Q: What surface of the target does this binder cover?

A: It covers a stretch of strand and a neighbouring helix on a DUF2969 family protein from Ligilactobacillus, where charged side chains lie beside hydrophobic ones. All structures and outcomes here are a structural model's predictions, plausible but untested by experiment.

Q: The binder is a nanobody, and each chain is numbered sequentially as shown.

Target: MSKKDKNIQITEREKMVDGKLISELVTARGDVIGTVLENEARFKAVLPEGEDFVLPTREEAYGCILREYHLHHG

Starting binder: QVQLVESGGGLVQPGGSLRLSCAASGFTITDYTMAWFRQAPGKEREGVSWLRGRYGIATYVDSVKDRFTISRHNANNTVYLQMNMLKPEDTAIYYCAAGEVNSLLRRPSEVHYWGQGTQVTVSS

A model of the two together, with the target as the first chain:
């Protein structure tokens, strides 16, 4: 396994669903590792197993998803 | 004294590739959302690609998805845009931009710092 596989680049895919911005965080292989939903200046980070967290900033939501991903894959 | 300096533009044939660089000074790029914008002749400046937040989450507009790759090298405080499979429609002045770390940085009015721009021309 190469270092590149352990440091997978994360891309954000944005979608509009019912007037709400939904951001999927995706690995290079296409796996969705979490979703960020923005509502009224709050950010919900949704993990693949369904657990969610409401956070005050986009940065904290990104961090939440990435931390959980690394705990299970690294 | 914030400065963003773009380089790597030029004249290229359709299907060709260019790599743009944006060297930042006066701030740390991981403290900002960094972006590339472009302005084609007669058009408004539009966002193309972003590295959002300290984690550098990459985002692209649909028209460049799978052809352009944004990246950064934090030790050199530099952002890159690898542009492949270039089309005449990609002809524009490309600008490096920085905005608040929590911003989506979609509109030019949200940009705190602009580079001077580098010309990309895709022509036979």
């Amino acid at each position: 396994m190469s270092k590149k596989d352990k440091n997978i680049q994360i891309t954000e895919r944005e979608k509009m669903v019912d007037g709400k911005l939904i951001s999927e965080l995706v690995t290079a292989r296409g796996d969705v590792i979490g979703t960020v939903l923005e509502n009224e200046a709050r950010f919900k980070a949704v993990l693949p197993e369904g657990e969610d967290f409401v956070l005050p900033t986009r940065e904290e939501a990104y961090g939440c998803i990435l931390r959980e991903y690394h705990l299970h894959h690294g | 004294q914030v400065q963003l300096v773009e380089s790597g533009g030029g004249l290229v044939q359709p299907g060709g590739s260019l790599r743009l660089s944006c060297a930042a000074s006066g701030f740390t790029i991981t403290d900002y959302t960094m972006a590339w914008f472009r302005q084609a002749p007669g058009k408004e400046r539009e966002g193309v690609s972003w590295l959002r937040g300290r984690y550098g989450i990459a985002t692209y507009v649909d028209s460049v998805k799978d052809r352009f790759t944004i990246s950064r090298h934090n030790a050199n405080n530099t952002v890159y845009l690898q542009m492949n499979m270039l089309k005449p429609e990609d002809t524009a002045i490309y600008y490096c931009a920085a905005g608040e770390v929590n911003s989506l940085l979609r509109r030019p009015s949200e940009v705190h710092y602009w580079g001077q721009g580098t010309q990309v021309t895709v022509s036979s």

What does R52Y+Y55I do in the binder's CDR2 loop?

A: It ranks far worse than the start. Binder R52 forms salt bridges with target E12 and E14 and rests against Y62, while binder Y55 covers Y62, G63 and L66 on the target helix. The mutant has no reliable pose, and this pair cannot separate the two effects.

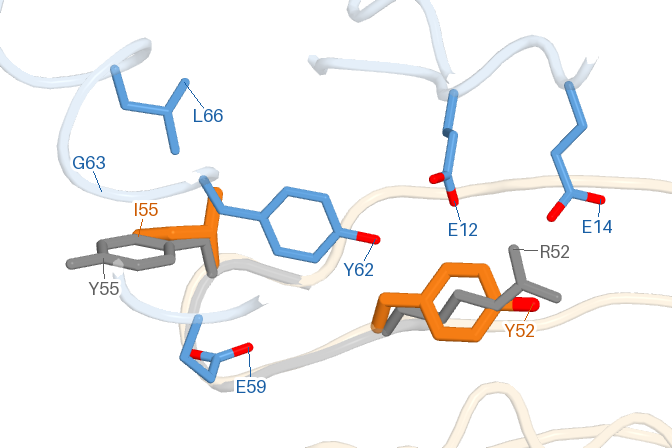
R52Y+Y55I is overlaid on the earlier pose near target E12, E14, Y62 and L66, with old side chains gray, new ones orange and target residues blue. Only one of the repeated predictions is pictured each time, with dashes for its possible hydrogen bonds; the description keeps to bonds found in a majority of the models.

Q: What about G56P+T59D in the same loop?

A: That is a predicted loss. Proline, like glycine, only grazes target I10. Binder T59 hydrogen-bonds to target E12, whereas aspartate puts a negative charge beside it, and binder R52 loses its bridge to target E14. Repulsion is a plausible cause, though the proline may contribute.

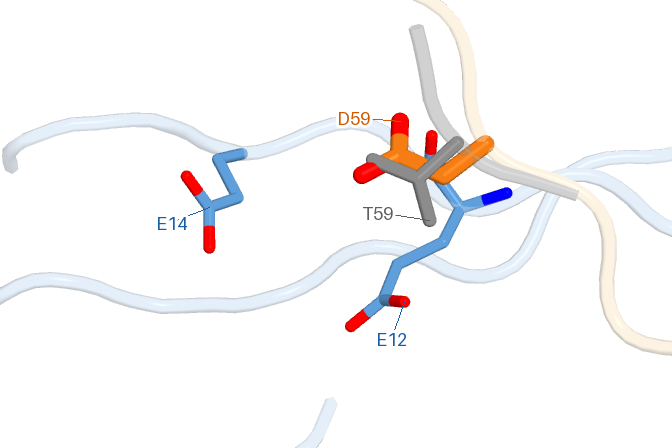
T59D is shown with target E12 and E14.

Q: How does I29V fare in CDR1?

A: It ranks about the same. Neither side chain keeps steady contact with the target, so the start remains the running best.

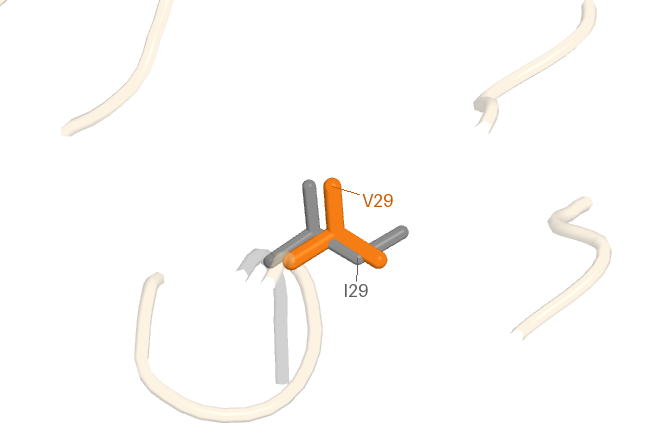
I29V is shown with no target residue near enough to draw.

Q: And R54Q+Y55I?

A: The pair is predicted to weaken binding greatly. Binder R54 has a salt bridge and a backbone hydrogen bond to target E59. Glutamine removes the charge, isoleucine removes the ring lying on the target helix, and the mutant cannot be placed with confidence. Either mutation could be responsible.

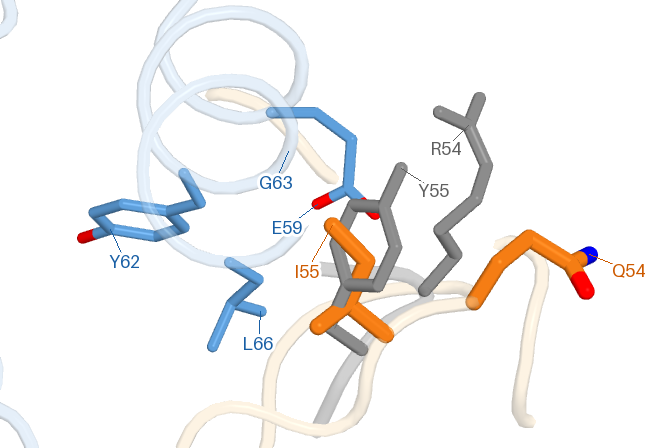
R54Q+Y55I is shown with target E59, Y62, G63 and L66.

Q: What happens with I57M?

A: Predicted binding is essentially unchanged. In CDR2, isoleucine touches target I10, E12 and Y62. Methionine keeps I10 and Y62 and trades E12 for L25 and L66, while binder Y60 loses contact with target T11. The patch seems to accept either hydrophobic shape, and isoleucine stays.

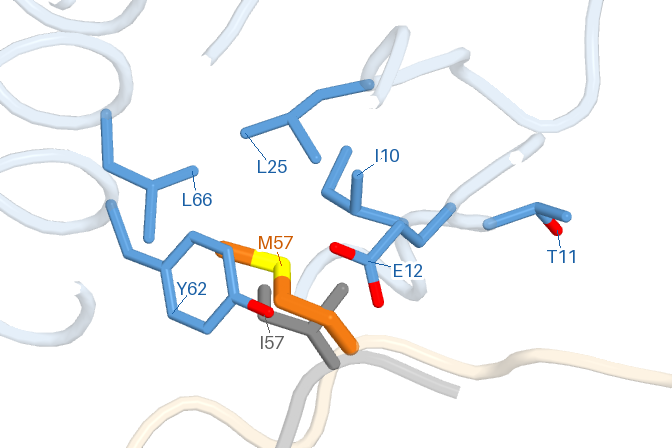
I57M is shown with target I10, E12, L25, Y62 and L66.

Q: What does R52P+N102D do across CDR2 and CDR3?

A: It brings a large predicted loss, with no dependable pose. Proline cannot make binder R52's salt bridges and may distort the loop. Binder N102 hydrogen-bonds to the backbone of target E59, and aspartate would bring negative charge near that acidic residue. Their separate contributions are unknown.

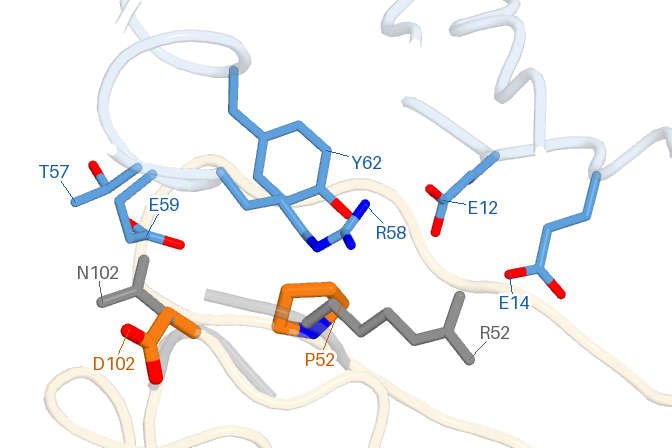
R52P+N102D is overlaid on the earlier pose near target E12, E14, E59 and Y62.

Q: And R52Y alone?

A: It ranks worse. Tyrosine lies against target R58 and Y62, but the salt bridges to target E12 and E14 are gone. Aromatic packing apparently cannot make up for a positive charge beside this acidic strand.

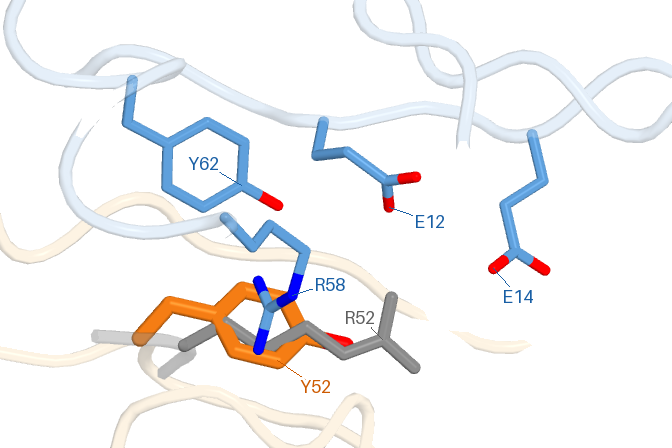
R52Y is shown with target E12, E14, R58 and Y62.

Q: What comes of G56N?

A: The ranking holds level, and glycine stays. Glycine skims target I10, and asparagine only brushes target Q9 and I10, so the added side chain finds no firm partner.

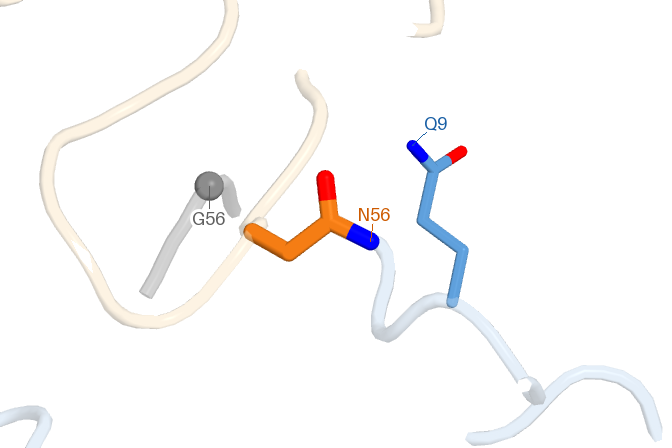
G56N is shown with target Q9.

Q: How about N102I?

A: It is predicted to weaken binding. Isoleucine loses the hydrogen bond to the backbone of target E59 and finds no lasting contact in return. Binder R52 and T59 also let go of target E14, although binder Y60 gains a hydrogen bond to target Q9. Asparagine's polar amide seems useful here.

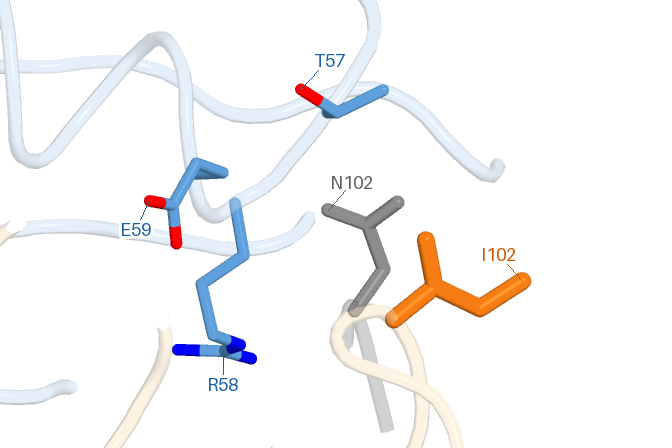
N102I is shown with target T57, R58 and E59.

Q: What does Y55K do?

A: This mutant ranks far worse and has no trustworthy pose. Tyrosine covers target Y62, G63 and L66, a largely nonpolar patch that probably suits a charged lysine poorly.

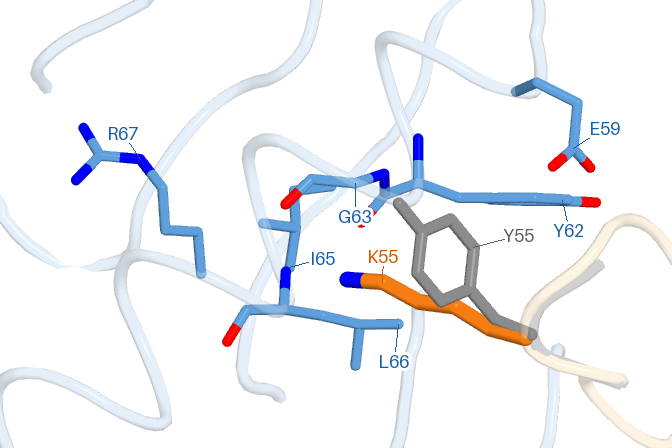
Y55K is overlaid on the earlier pose near target Y62, G63, L66 and R67.

Q: And R106I in CDR3?

A: The result is a predicted loss. Arginine forms a salt bridge with target E14, while isoleucine has no stable contact. This again suggests that the acidic strand favors positive partners.

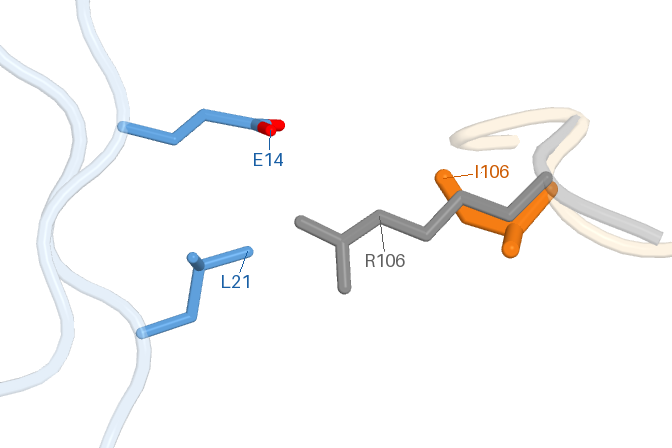
R106I is shown with target E14 and L21.

Q: How does T59V compare?

A: It ranks about level, so the start is still the running best. Threonine hydrogen-bonds to target E12 and touches E14, whereas valine simply rests on E12. That bond looks dispensable, which fits the idea that the earlier aspartate's charge, or its accompanying proline, is the trouble.

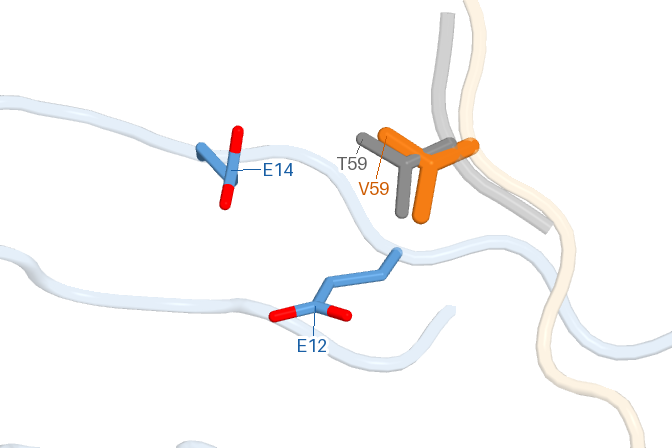
T59V is shown with target E12 and E14.

Q: What about L104H in CDR3?

A: It is predicted to strengthen binding and becomes the running best. Leucine touches target L21 and R58. Histidine keeps the L21 contact while packing against target E14 and hydrogen-bonding to it. Binder N102 gains a backbone hydrogen bond to target R58, though binder R52 now sits near that residue's like charge. A ring that both packs and hydrogen-bonds probably suits this mixed surface.

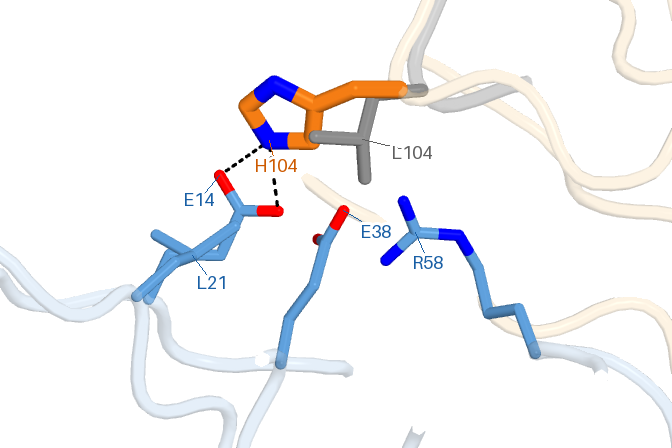
L104H is shown with target E14, L21, E38 and R58.

Q: With that carried forward, what does Y55L do?

A: It produces a large predicted loss. In the running best, tyrosine spans target E59, Y62, G63 and L66. Leucine reaches only Y62 and L66, and binder V101 also loses contact with target E59. Thinner coverage of the helix may explain the result in this setting.

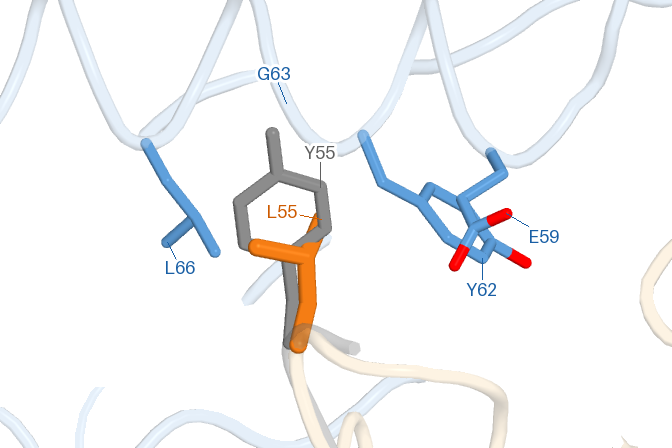
Y55L is shown with target E59, Y62, G63 and L66.

Q: And A58T in CDR2?

A: It is a predicted gain and joins L104H in the running best. The backbone here already pairs with the backbone of target I10 and E12. Threonine keeps that pairing and adds hydrogen bonds to target T11 and the I10 backbone, while binder G56 gains a backbone hydrogen bond to target Q9. The hydroxyl appears to reinforce the strand pairing.

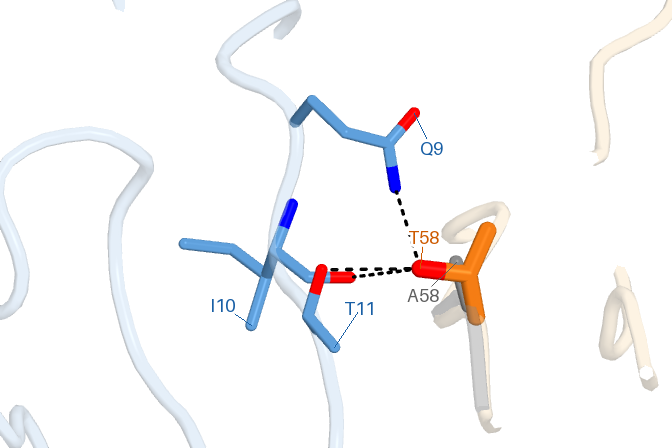
A58T is shown with target Q9, I10 and T11.

Q: What does T33V+Y55L do on that background?

A: It ranks better, and both mutations are carried forward. Neither threonine nor valine at binder position 33, in CDR1, steadily touches the target. Leucine now covers target E59, Y62, G63 and L66, just as tyrosine does. Binder I57 gains contact with target L25 and L66, and binder R106 takes over the bridge to target E12 from R52. Hydrogen bonds from binder R54 to target E59 and from binder T58's side chain to target I10 are lost.

Leucine's effect thus seems to depend on its surroundings. T33V may shift the loops indirectly, but A58T is also new since the earlier Y55L mutant, so no single mutation can take the credit.

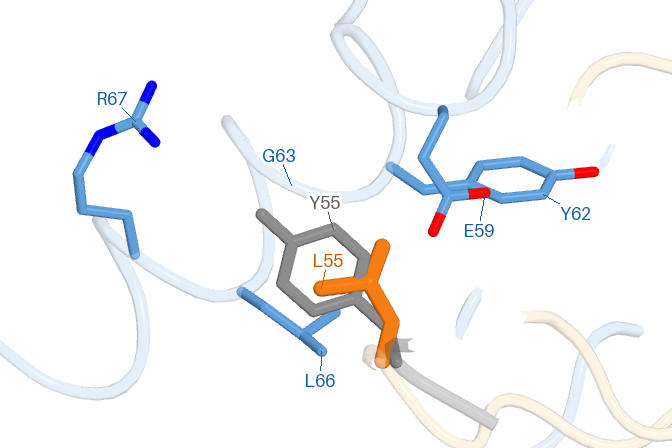
Y55L is shown with target E59, Y62, G63, L66 and R67.

Q: How does H112E fare in CDR3?

A: There is no appreciable predicted change, and it is not kept. Neither residue engages the target consistently, so the new charge probably matters little.

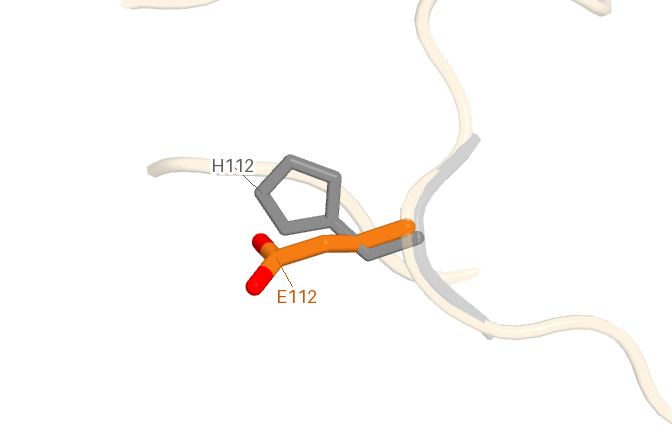
H112E is shown with no target residue near enough to draw.

Q: What about T58A+H104T?

A: Together they are predicted to weaken binding sharply. Alanine keeps the backbone pairing but loses the hydrogen bond to target T11. Threonine at binder position 104 touches only target R58, giving up histidine's contacts with target E14 and L21. Binder N102 also loses its backbone bond to target R58. Both mutations plausibly contribute, in unknown shares.

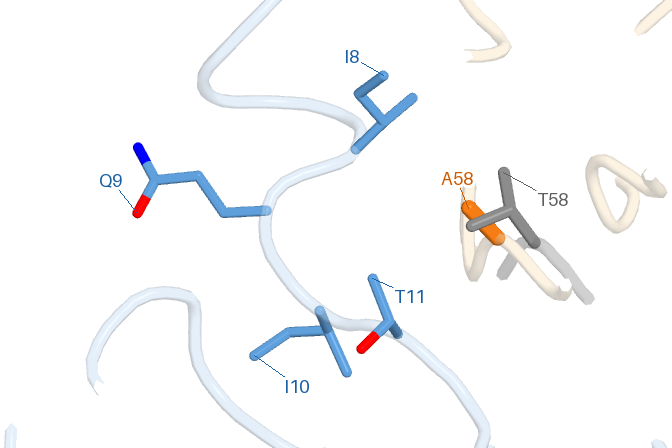
T58A is shown with target I8, Q9, I10 and T11.

Q: And R54S?

A: It ranks about the same and is not adopted. In the running best, binder R54 only grazes target E59, as serine does. Binder R52 gains a salt bridge to target E59, while binder H104 loses contact with target L21. Arginine at position 54 seems unnecessary in this background.

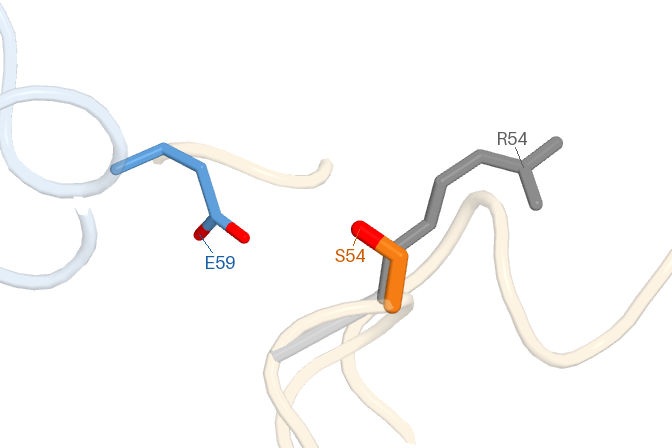
R54S is shown with target E59.

Q: Which design is best overall?

A: The one carrying T33V+Y55L+A58T+L104H, which ranks far better than the start and has a confidently predicted interface.

Its sequence: QVQLVESGGGLVQPGGSLRLSCAASGFTITDYVMAWFRQAPGKEREGVSWLRGRLGITTYVDSVKDRFTISRHNANNTVYLQMNMLKPEDTAIYYCAAGEVNSHLRRPSEVHYWGQGTQVTVSS

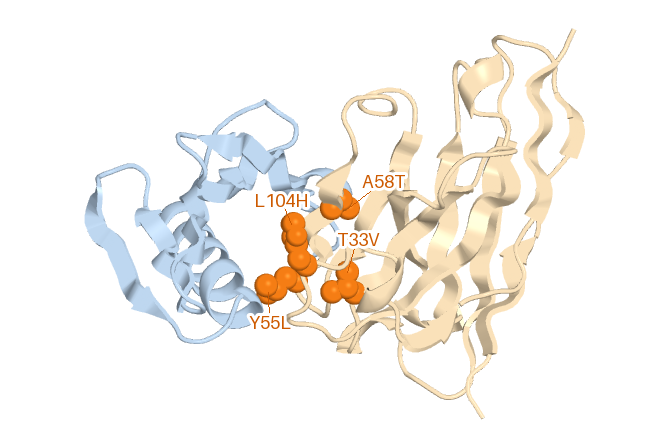
The whole final complex shows the target in pale blue and the binder in pale orange, with side chains that differ from the start as orange spheres.

Q: What does this target want from a binder?

A: Along the strand, the predictions favor backbone pairing with target I10 and E12, reinforced by binder T58's hydroxyl reaching target T11. They also favor positive or hydrogen-bonding partners for the acidic residues: binder R106 bridges target E12 and E14, and binder H104 bonds to E14 while packing against target L21 and R58. Arginine is the favored residue tried at binder position 52, although in the final design it rests on target Y62 without its original bridges.

Over the helix, they favor hydrophobic side chains at binder positions 55 and 57 covering target Y62 and L66, with binder N102's amide bonding to the backbone of target E59. Leucine at 55 is favored only in the design that also has V33 and T58.

The predictions argue against lysine at binder position 55, isoleucine at 102 or 106 and, less certainly, an acid beside target E12. Binder positions 29 and 112 make no steady contact and tolerate the substitutions tried.